# Redesigning an Antibody Fv Against a YkoF-Domain Protein

The target is a bacterial protein containing a thiamin/hydroxymethyl pyrimidine-binding YkoF putative domain.

Target sequence: MFLTAQVSMYPLRQTHLSPVISKALGIFREHGLEVTAGTMSSLVSGPDEALFAAIKEAFQQTASQGDIVMSLTLSNACPIS

Starting antibody Fv, VH and VL: VH: QVQLVQSGAEVKKPGSSVKVSCKASGGTFSKHIVSWVRQAPGQGLEWMGWIYPTYDTTNYAQKFQGRVIITADESSNTAYMELNSLKSEDTAVYYCAKNEVRTSPDDPGTSFYVIAIWGQGTMVTVSS VL: DIVLTQTPLSLPVSLGDQASISCRSSQSVVDSDGNHRFHWYLQKPGQSPKLLIYKVSNRASGVPDRFSGSGSGTDFTLKISRVEAEDLGVYFCSQQDSPFRYTFGAGTKLELK

Predicted starting complex, target first:
């Protein structure tokens, strides 16, 4: 099943957001997912098993560096254009 | 860099099956999609389907649904494409291809997962 | 099903000529995120296809700047500002939809007059 996720990440009590976001985006790419970075969130798309594995890994690896919040909206349909 | 090495040419009779192998060297298929694309003599490229070996997940072109079986063996770094009920119009070169991530300088936060590395191709001839 | 129609199917040129290849899609290739997953491949004689341009206009690594891609919606163009001998071969347009499924055009053979 092909999925699209809108992913937002909020490192808590950190002064530098870019390294956390960049690490998460790198993990999505390593799982063979397509990424469209936006100003407030990123769209990540691919096969469901790869997407869920990548989300889990991205959360685990970024959370090991500090407290974070990850917000997800998942769809099996194309977002409204 | 990963190289994709395919099995040798085959001659088949109509109604039979063919199984083409594609071995990755210098890397693995793990976490990446492997696609199969064919090219009839003097013709264009036709996408057949893909496999995601890590999750054993496949996606087939509608034209080949029910005739094609794409598999992978992660322990040997080898993907396979089996085409059943062969007809003379199945005579073609069969390519395996690996997807890779690409970005652009103008939008480095956006990445695309595109077919980028191709095997050498396997000629399959179907004749009576 | 999306059909990609390339024109011309054969393009005879002299070295140094400007060349232009068109690809028209039967349906819009803009996906739900606004991206055109539209790519060009070059197959030189006796070789496998190679990625030339991805996402309409981005040159793949090692592709000279005499190659340019443009277009949107249903109409896409590949241009070569000055054809060199190494540019000869068959050019394929392609599109990719959400589940990484591909459609290819029939190809345009760039050949010497």
């Amino acid at each position: 099943m092909f999925l699209t996720a809108q992913v937002s990440m909020y490192p808590l009590r950190q002064t530098h957001l870019s390294p956390v976001i960049s690490k998460a985006l790198g993990i999505f790419r390593e799982h063979g997912l397509e990424v469209t970075a936006g100003t407030m969130s990123s769209l990540v798309s691919g096969p469901d098993e790869a997407l869920f594995a990548a989300i889990k890994e991205a959360f685990q690896q970024t959370a090991s560096q500090g407290d974070i919040v990850m917000s997800l909206t998942l769809s099996n349909a194309c977002p409204i254009s | 860099q990963v190289q994709l090495v395919q099995s040798g040419a085959e001659v088949k009779k109509p109604g039979s099956s063919v199984k083409v192998s594609c071995k990755a060297s210098g890397g693995t298929f793990s976490k990446h999609i492997v696609s199969w694309v064919r090219q009839a003599p003097g013709q264009g490229l036709e996408w057949m389907g893909w496999i995601y070996p890590t999750y054993d997940t496949t996606n087939y072109a509608q034209k080949f649904q029910g005739r094609v079986i794409i598999t992978a063996d992660e322990s040997s770094n080898t993907a396979y494409m089996e085409l059943n009920s062969l007809k003379s119009e199945d005579t073609a070169v069969y390519y395996c291809a690996k997807n890779e991530v690409r970005t652009s300088p103008d939008d480095p936060g956006t990445s695309f997962y595109v077919i980028a590395i191709w095997g050498q191709g396997t000629m399959v001839t179907v004749s009576s | 099903d999306i059909v990609l129609t390339q024109t011309p199917l054969s393009l005879p040129v002299s070295l140094g000529d400007q060349a232009s290849i068109s690809c028209r899609s039967s349906q819009s290739v803009v996906d739900s995120d606004g991206n055109h997953r539209f790519h060009w491949y070059l197959q030189k004689p006796g070789q496998s296809p190679k990625l030339l341009i991805y996402k309409v206009s981005n040159r793949a690594s090692g592709v000279p700047d005499r190659f340019s891609g443009s277009g949107s919606g249903t109409d896409f163009t590949l241009k070569i500002s000055r054809v060199e001998a190494e540019d000869l071969g068959v050019y394929f347009c392609s599109q990719q939809d959400s589940p990484f499924r591909y459609t290819f055009g029939a190809g345009t053979k760039l050949e010497l007059k």

Every structure and binding effect described here was inferred by computation; none was observed in an experiment.

## VH V101L

Residues are numbered sequentially along each chain. V101 sat in CDR-H3, the third loop of VH. The model of the starting antibody did not settle on a dependable arrangement against the target, so no contact could be assigned to this valine. The edit exchanged it for leucine, which is also hydrophobic but one carbon longer.

VH V101L, when placed in the template, was predicted to shift binding favorably, and by a large margin. The mutant became the new template. L101 now rested against the target's G32 and E34. The likely reason is that the longer side chain offered more nonpolar surface to the target, though with no dependable earlier model there was nothing to compare it with directly.

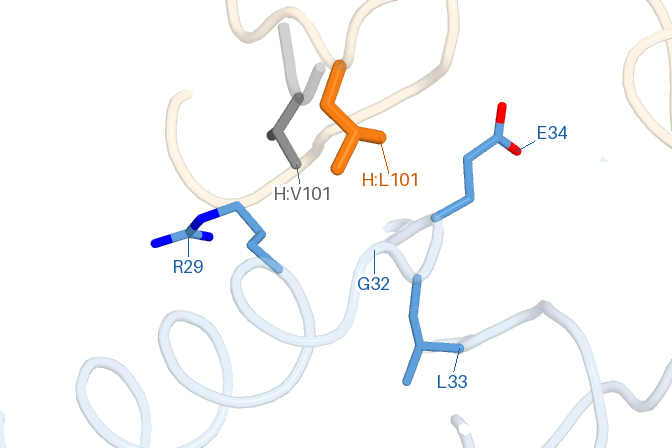
VH V101L, with the old side chain in gray, the new one in orange and target residues R29, G32, L33 and E34 in blue. Each close-up shows one of several predicted models, with close polar atoms joined by dashes; the text counts only contacts that most of the models share.

## VL D31E

D31 lay in CDR-L1, the first loop of VL, and made no lasting contact with the target. The edit to glutamate kept the negative charge and lengthened the side chain by one carbon.

Scored VL D31E. Verdict: neutral, as a prediction. The template was kept. E31 made no lasting contact either, which probably explains the result. Elsewhere, VH Y52 gained contact with the target's G32 and VH T57 with its P47, but these additions brought no predicted benefit.

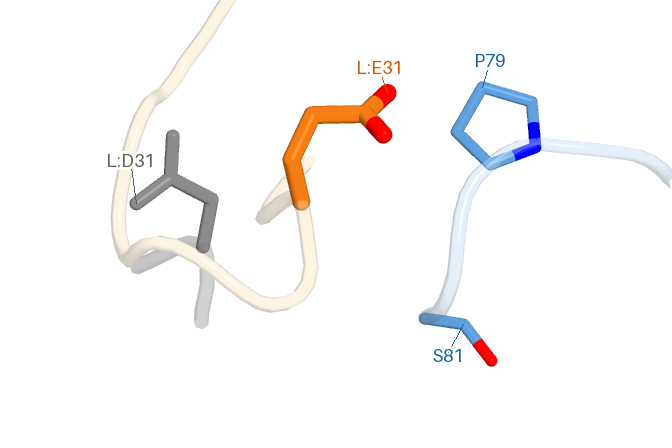
VL D31E, shown with target residues P79 and S81.

## VH P108D + VH S111E + VL Q96H + VL S98H

This mutant changed both chains. In CDR-H3, P108 touched the target's R29 only lightly, while S111 rested against R29 and formed a backbone-to-backbone hydrogen bond with V35. In CDR-L3, Q96 hydrogen-bonded to E34, and S98 brushed P79. The edits placed two acids in VH and two histidines in VL.

The four edits vs. the template (predicted binding): a large advantage to the template, which was retained. The model no longer gave a dependable arrangement, so none of the new residues could be assigned a contact. Charge alone does not account for this, since acids near R29 might have been expected to help. The loss belongs to the group, and the contacts do not show which edit caused it.

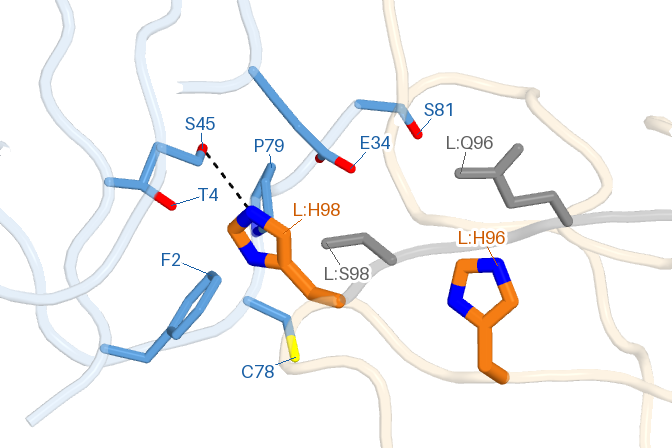
VL S98H and VL Q96H, shown with target residues F2, T4, E34, S45, C78, P79 and S81.

## VH L101F

This edit returned to position 101, where the template's leucine lay against the target's G32 and E34. Phenylalanine is also hydrophobic, but it is bulkier and carries a flat, rigid ring.

With VH L101F, the binder was predicted to bind the target much less tightly, and the template stayed as it was. The dependable arrangement disappeared, and F101's contacts with it. Since leucine had done well where phenylalanine did not, the site probably has limited room: nonpolar character alone was not enough.

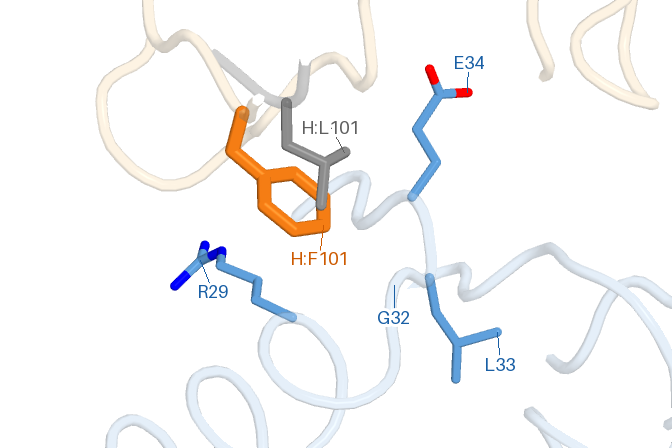
VH L101F, shown with target residues R29, G32, L33 and E34.

## VH T103S + VH F112Y

Both edits fell in CDR-H3. T103 had no lasting contact with the target, and serine merely trimmed a methyl group from it. F112 rested against E34, and tyrosine kept its ring while adding a hydroxyl.

VH T103S + VH F112Y, when placed in the template, was predicted to leave binding where it was. The mutant was not carried forward. S103 still touched nothing lastingly, and Y112 kept the contact with E34. VH Y52 gained contact with G32, while VL R37 lost a hydrogen bond to T36. Both edits were chemically mild, which probably explains the small effect.

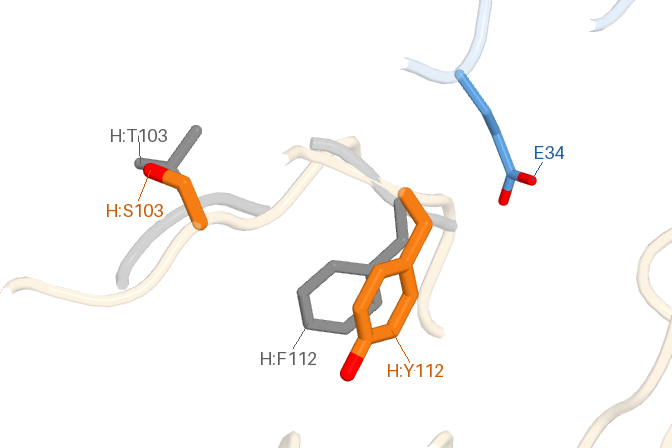
VH F112Y and VH T103S, shown with target residue E34.

## VH T110R + VL D33S

In CDR-H3, T110 lay against the target's T36, and its side chain hydrogen-bonded to the backbone of A37. In CDR-L1, D33 also lay against T36. The edits put a long, positively charged arginine in place of the threonine and a small, neutral serine in place of the aspartate.

Scored VH T110R + VL D33S. Verdict: a large predicted loss. The template was unchanged. No dependable arrangement remained, so neither new residue had an assignable contact. Arginine's size and charge may have suited the space held by threonine poorly, but the two edits were not separated.

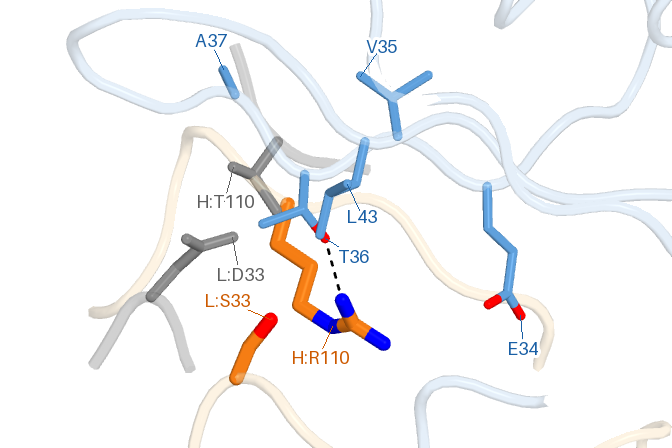
VH T110R and VL D33S, shown with target residues E34, V35, T36, A37 and L43.

## VL S98Y + VL F100W

Both edits enlarged side chains in CDR-L3. S98 only grazed the target's P79. F100 already lay against F2 and E34. Tyrosine brought a ring and a hydroxyl to the first position; tryptophan brought a larger aromatic surface and a polar N–H to the second.

The pair vs. the template (predicted binding): a plain advantage to the mutant, which became the new template. Y98 rested against F2, C78 and P79 and hydrogen-bonded to T4. W100 kept F2 and E34, added G46 and P47, and hydrogen-bonded to E34. Some contacts elsewhere were exchanged: VH K31 reached H31, for instance, while VL R37 lost its hydrogen bond to T36. The broader aromatic surface probably helped, though the credit cannot be divided between the two edits.

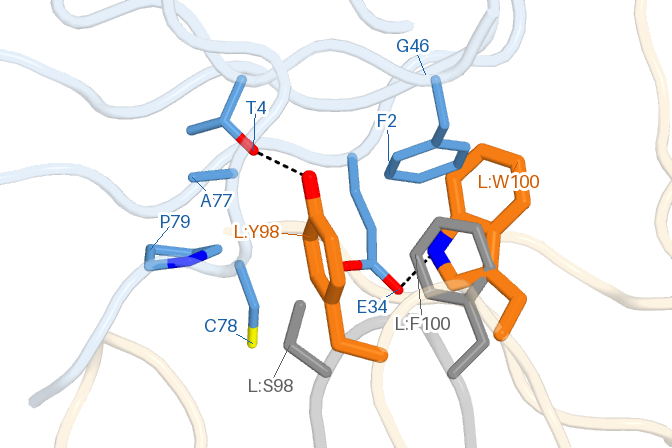
VL F100W and VL S98Y, shown with target residues F2, T4, E34, G46, A77, C78 and P79.

## VH S111Y + VH F112I + VH Y113Q + VL D33N

Three neighbors in CDR-H3 changed together with one residue in CDR-L1. S111 lay against the target's R29, paired backbone-to-backbone with V35, and also hydrogen-bonded to V35's backbone through its side chain. F112 touched E34 lightly. Y113 contacted G32 and E34, with its side chain hydrogen-bonded to the backbone of G32 and its own backbone hydrogen-bonded to E34. VL D33 grazed T36.

With these four edits, the binder was predicted to bind the target more tightly, a plain gain, and the mutant became the new template. Y111 kept R29 and the backbone pairing, I112 rested against E34, and Q113 preserved both hydrogen bonds. N33 now lay against L43. One plausible contribution is the larger aromatic surface that tyrosine offers R29, but no single edit can be credited.

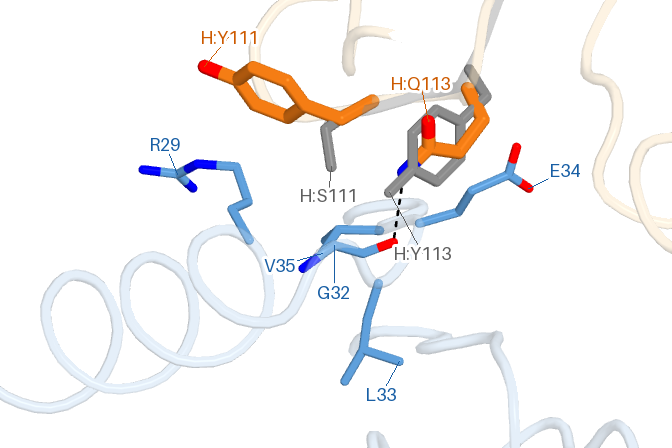
VH S111Y and VH Y113Q, shown with target residues R29, G32, L33, E34 and V35.

## VL S32G + VL Y98A

S32, in CDR-L1, lay against the target's P79, paired backbone-to-backbone with I80, and hydrogen-bonded to I80's backbone through its side chain. Y98 covered F2, S45, C78 and P79, and its side chain hydrogen-bonded to the backbone of L3. Both edits removed most of a side chain.

VL S32G + VL Y98A, when placed in the template, was predicted to leave binding unchanged, so the template stood. G32 made only slight contact with P79 and I80, and A98 kept P79 alone. VH W50 gained contact with P47. The contacts do not explain why so much could be lost at so little predicted cost.

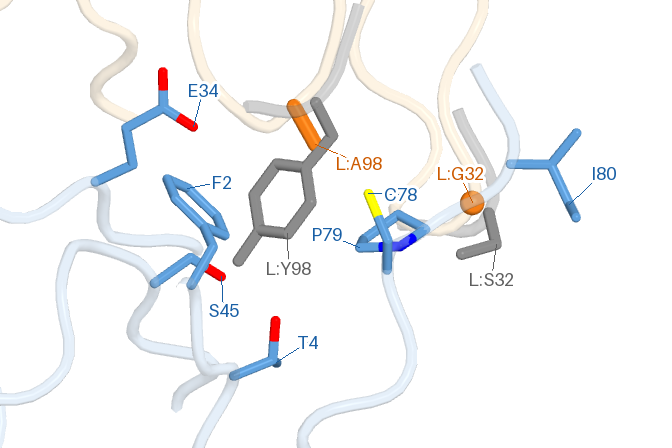
VL Y98A and VL S32G, shown with target residues F2, T4, E34, S45, C78, P79 and I80.

## VH I112N + VL Y98I

In the template, VH I112 rested against the target's E34, and VL Y98 had the broad set of contacts just described. Asparagine made position 112 polar, while isoleucine replaced an aromatic side chain with a smaller aliphatic one.

Scored VH I112N + VL Y98I. Verdict: neutral, as a prediction. The mutant was set aside. N112 stayed against E34 and gained a hydrogen bond to it, while I98 kept only F2 and P79. A polar gain at one site may have offset a loss of surface at the other, but the pair cannot settle that.

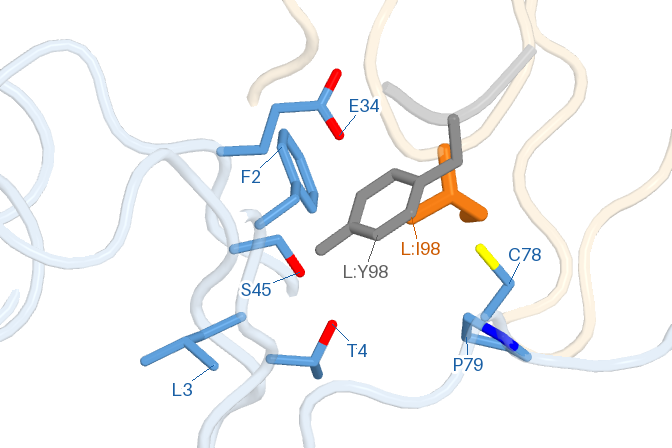
VL Y98I, shown with target residues F2, L3, T4, E34, S45, C78 and P79.

## VH Y52P + VH Y111R

Y52, in CDR-H2, lay against the target's H31, P47 and A50, and its side chain hydrogen-bonded to the backbone of H31. Y111 rested against R29 and paired through its backbone with V35. Proline removed the ring and hydroxyl at 52; arginine brought positive charge to 111.

The pair vs. the template (predicted binding): a large advantage to the template, which was kept. P52 touched only P47. R111 held its contacts but now set one positive charge beside another, that of R29. Repulsion there probably contributed, as may the loss of Y52's contacts.

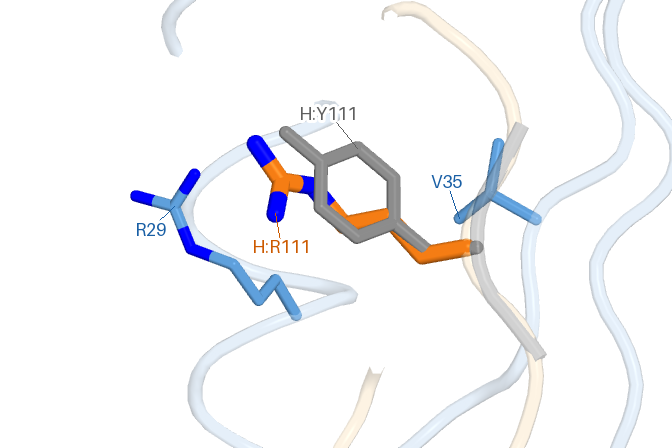
VH Y111R, shown with target residues R29 and V35.

## VL S32G

This mutant tested the glycine by itself. S32 had its contact with the target's P79, its backbone pairing with I80 and its side-chain hydrogen bond to I80's backbone.

With VL S32G, the binder was predicted to bind the target just as tightly, and the template remained. G32 touched P79, I80 and S81 only lightly. VH W50 and T57 both gained contact with P47, which may have compensated.

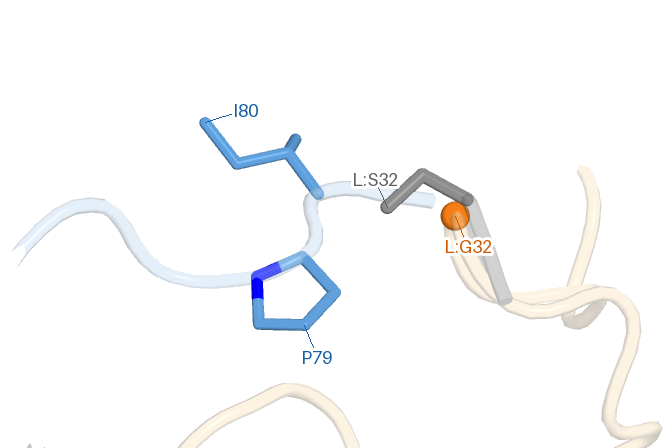
VL S32G, shown with target residues P79 and I80.

## VH K31H + VL S32G + VL Y98A + VL P99K

K31, in CDR-H1, lay against the target's H31. VL S32 and Y98 had the contacts already described, and P99, in CDR-L3, rested against F2. The new edits were histidine at VH 31 and a long, charged lysine at VL 99.

This combination, when placed in the template, was predicted to leave binding where it was, and it was not adopted. The binder's H31 still met the target's H31. G32 and A98 were reduced to P79, while K99 kept F2 and added C78. The retained contacts at VH 31 and VL 99 fit the neutral result.

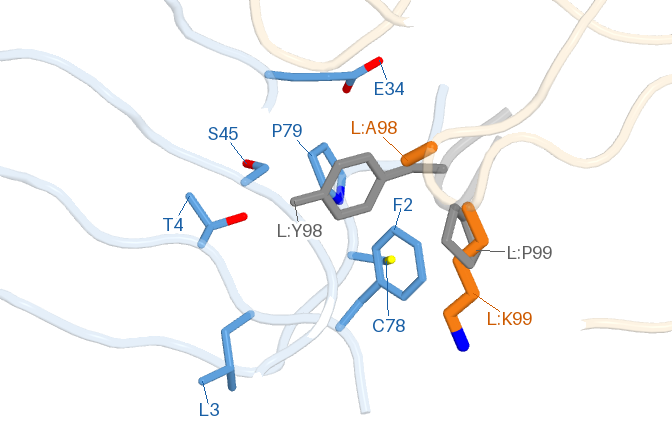
VL Y98A and VL P99K, shown with target residues F2, L3, T4, E34, S45, C78 and P79.

## VH Y111R

Here the arginine stood alone. Y111 lay against the target's R29 and paired backbone-to-backbone with V35.

Scored VH Y111R. Verdict: a plain predicted loss, and the template was retained. R111 kept both contacts, so the likely fault was the like charge beside R29. The loss was smaller than when Y52P accompanied it, which suggests that the proline also carried a cost.

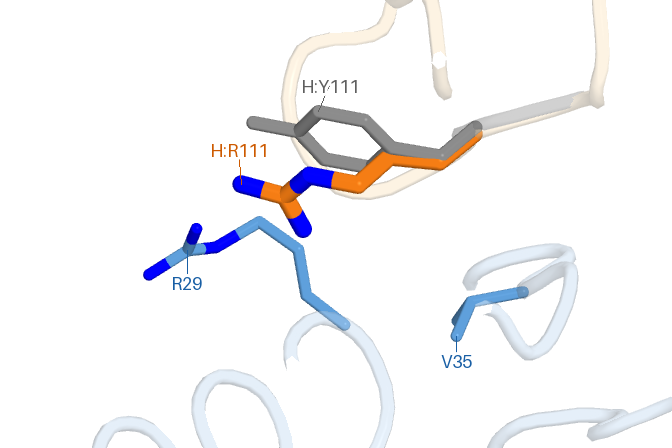
VH Y111R, shown with target residues R29 and V35.

## VH W50Y + VH G109P + VH Y111R + VL V30H

W50, in CDR-H2, grazed the target's F2 and P47; G109, in CDR-H3, grazed V35 and A37; VL V30, in CDR-L1, grazed S81. Y111 had its usual contacts with R29 and V35.

The four edits vs. the template (predicted binding): a plain advantage to the template, which stood. P109 and H30 gained backbone pairings with A37 and S81, but Y50 kept only slight contact with P47, and VH L101 lost L33 and E34. R111 again sat beside R29, and that repulsion probably contributed.

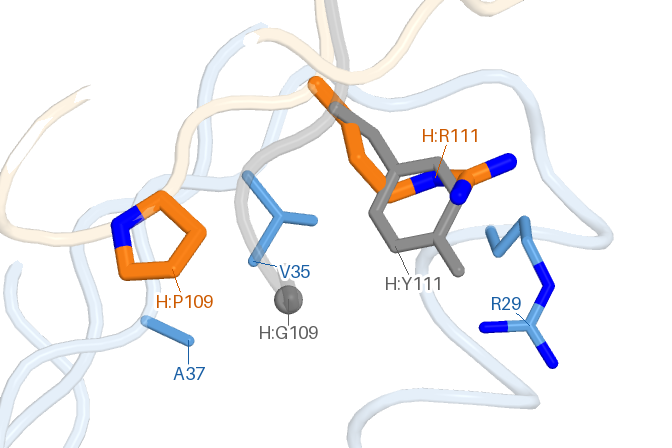
VH Y111R and VH G109P, shown with target residues R29, V35 and A37.

## The best design

The best design overall was the mutant that introduced VH S111Y, F112I and Y113Q with VL D33N, on top of VH V101L and VL S98Y and F100W. Its predicted advantage over the starting antibody was large.

Final design, VH and VL: VH: QVQLVQSGAEVKKPGSSVKVSCKASGGTFSKHIVSWVRQAPGQGLEWMGWIYPTYDTTNYAQKFQGRVIITADESSNTAYMELNSLKSEDTAVYYCAKNELRTSPDDPGTYIQVIAIWGQGTMVTVSS VL: DIVLTQTPLSLPVSLGDQASISCRSSQSVVDSNGNHRFHWYLQKPGQSPKLLIYKVSNRASGVPDRFSGSGSGTDFTLKISRVEAEDLGVYFCSQQDYPWRYTFGAGTKLELK

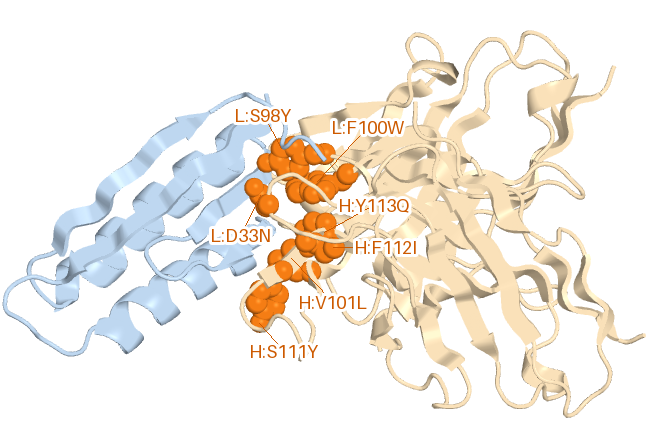
The whole final complex, with the target in pale blue, the binder in pale orange and the side chains that differ from the start as orange spheres.

## What this target wants from a binder

The predictions favor a CDR-H3 that follows the target from R29 to A37. Position 101 wants a leucine: valine did worse, and phenylalanine much worse. Position 111 favors an uncharged residue beside R29, with tyrosine the best supported; arginine lost each time. Position 112 tolerated several side chains against E34, and threonine at 110 is worth keeping, though its arginine edit was never tested alone.

In CDR-H2, Y52 appears valuable for its contacts around H31, with doubt because its proline edit came with another. In CDR-L3, a broad aromatic at 100 is favored against F2, E34 and P47. Tyrosine at 98 arrived with that tryptophan, yet alanine and isoleucine there were neutral in combination, so it looks helpful at most. In CDR-L1, serine at 32 can become glycine at no predicted cost.

Above all, the predictions advise against adding positive charge beside R29 or excess bulk at VH 101. They also caution that a longer list of contacts does not ensure tighter binding.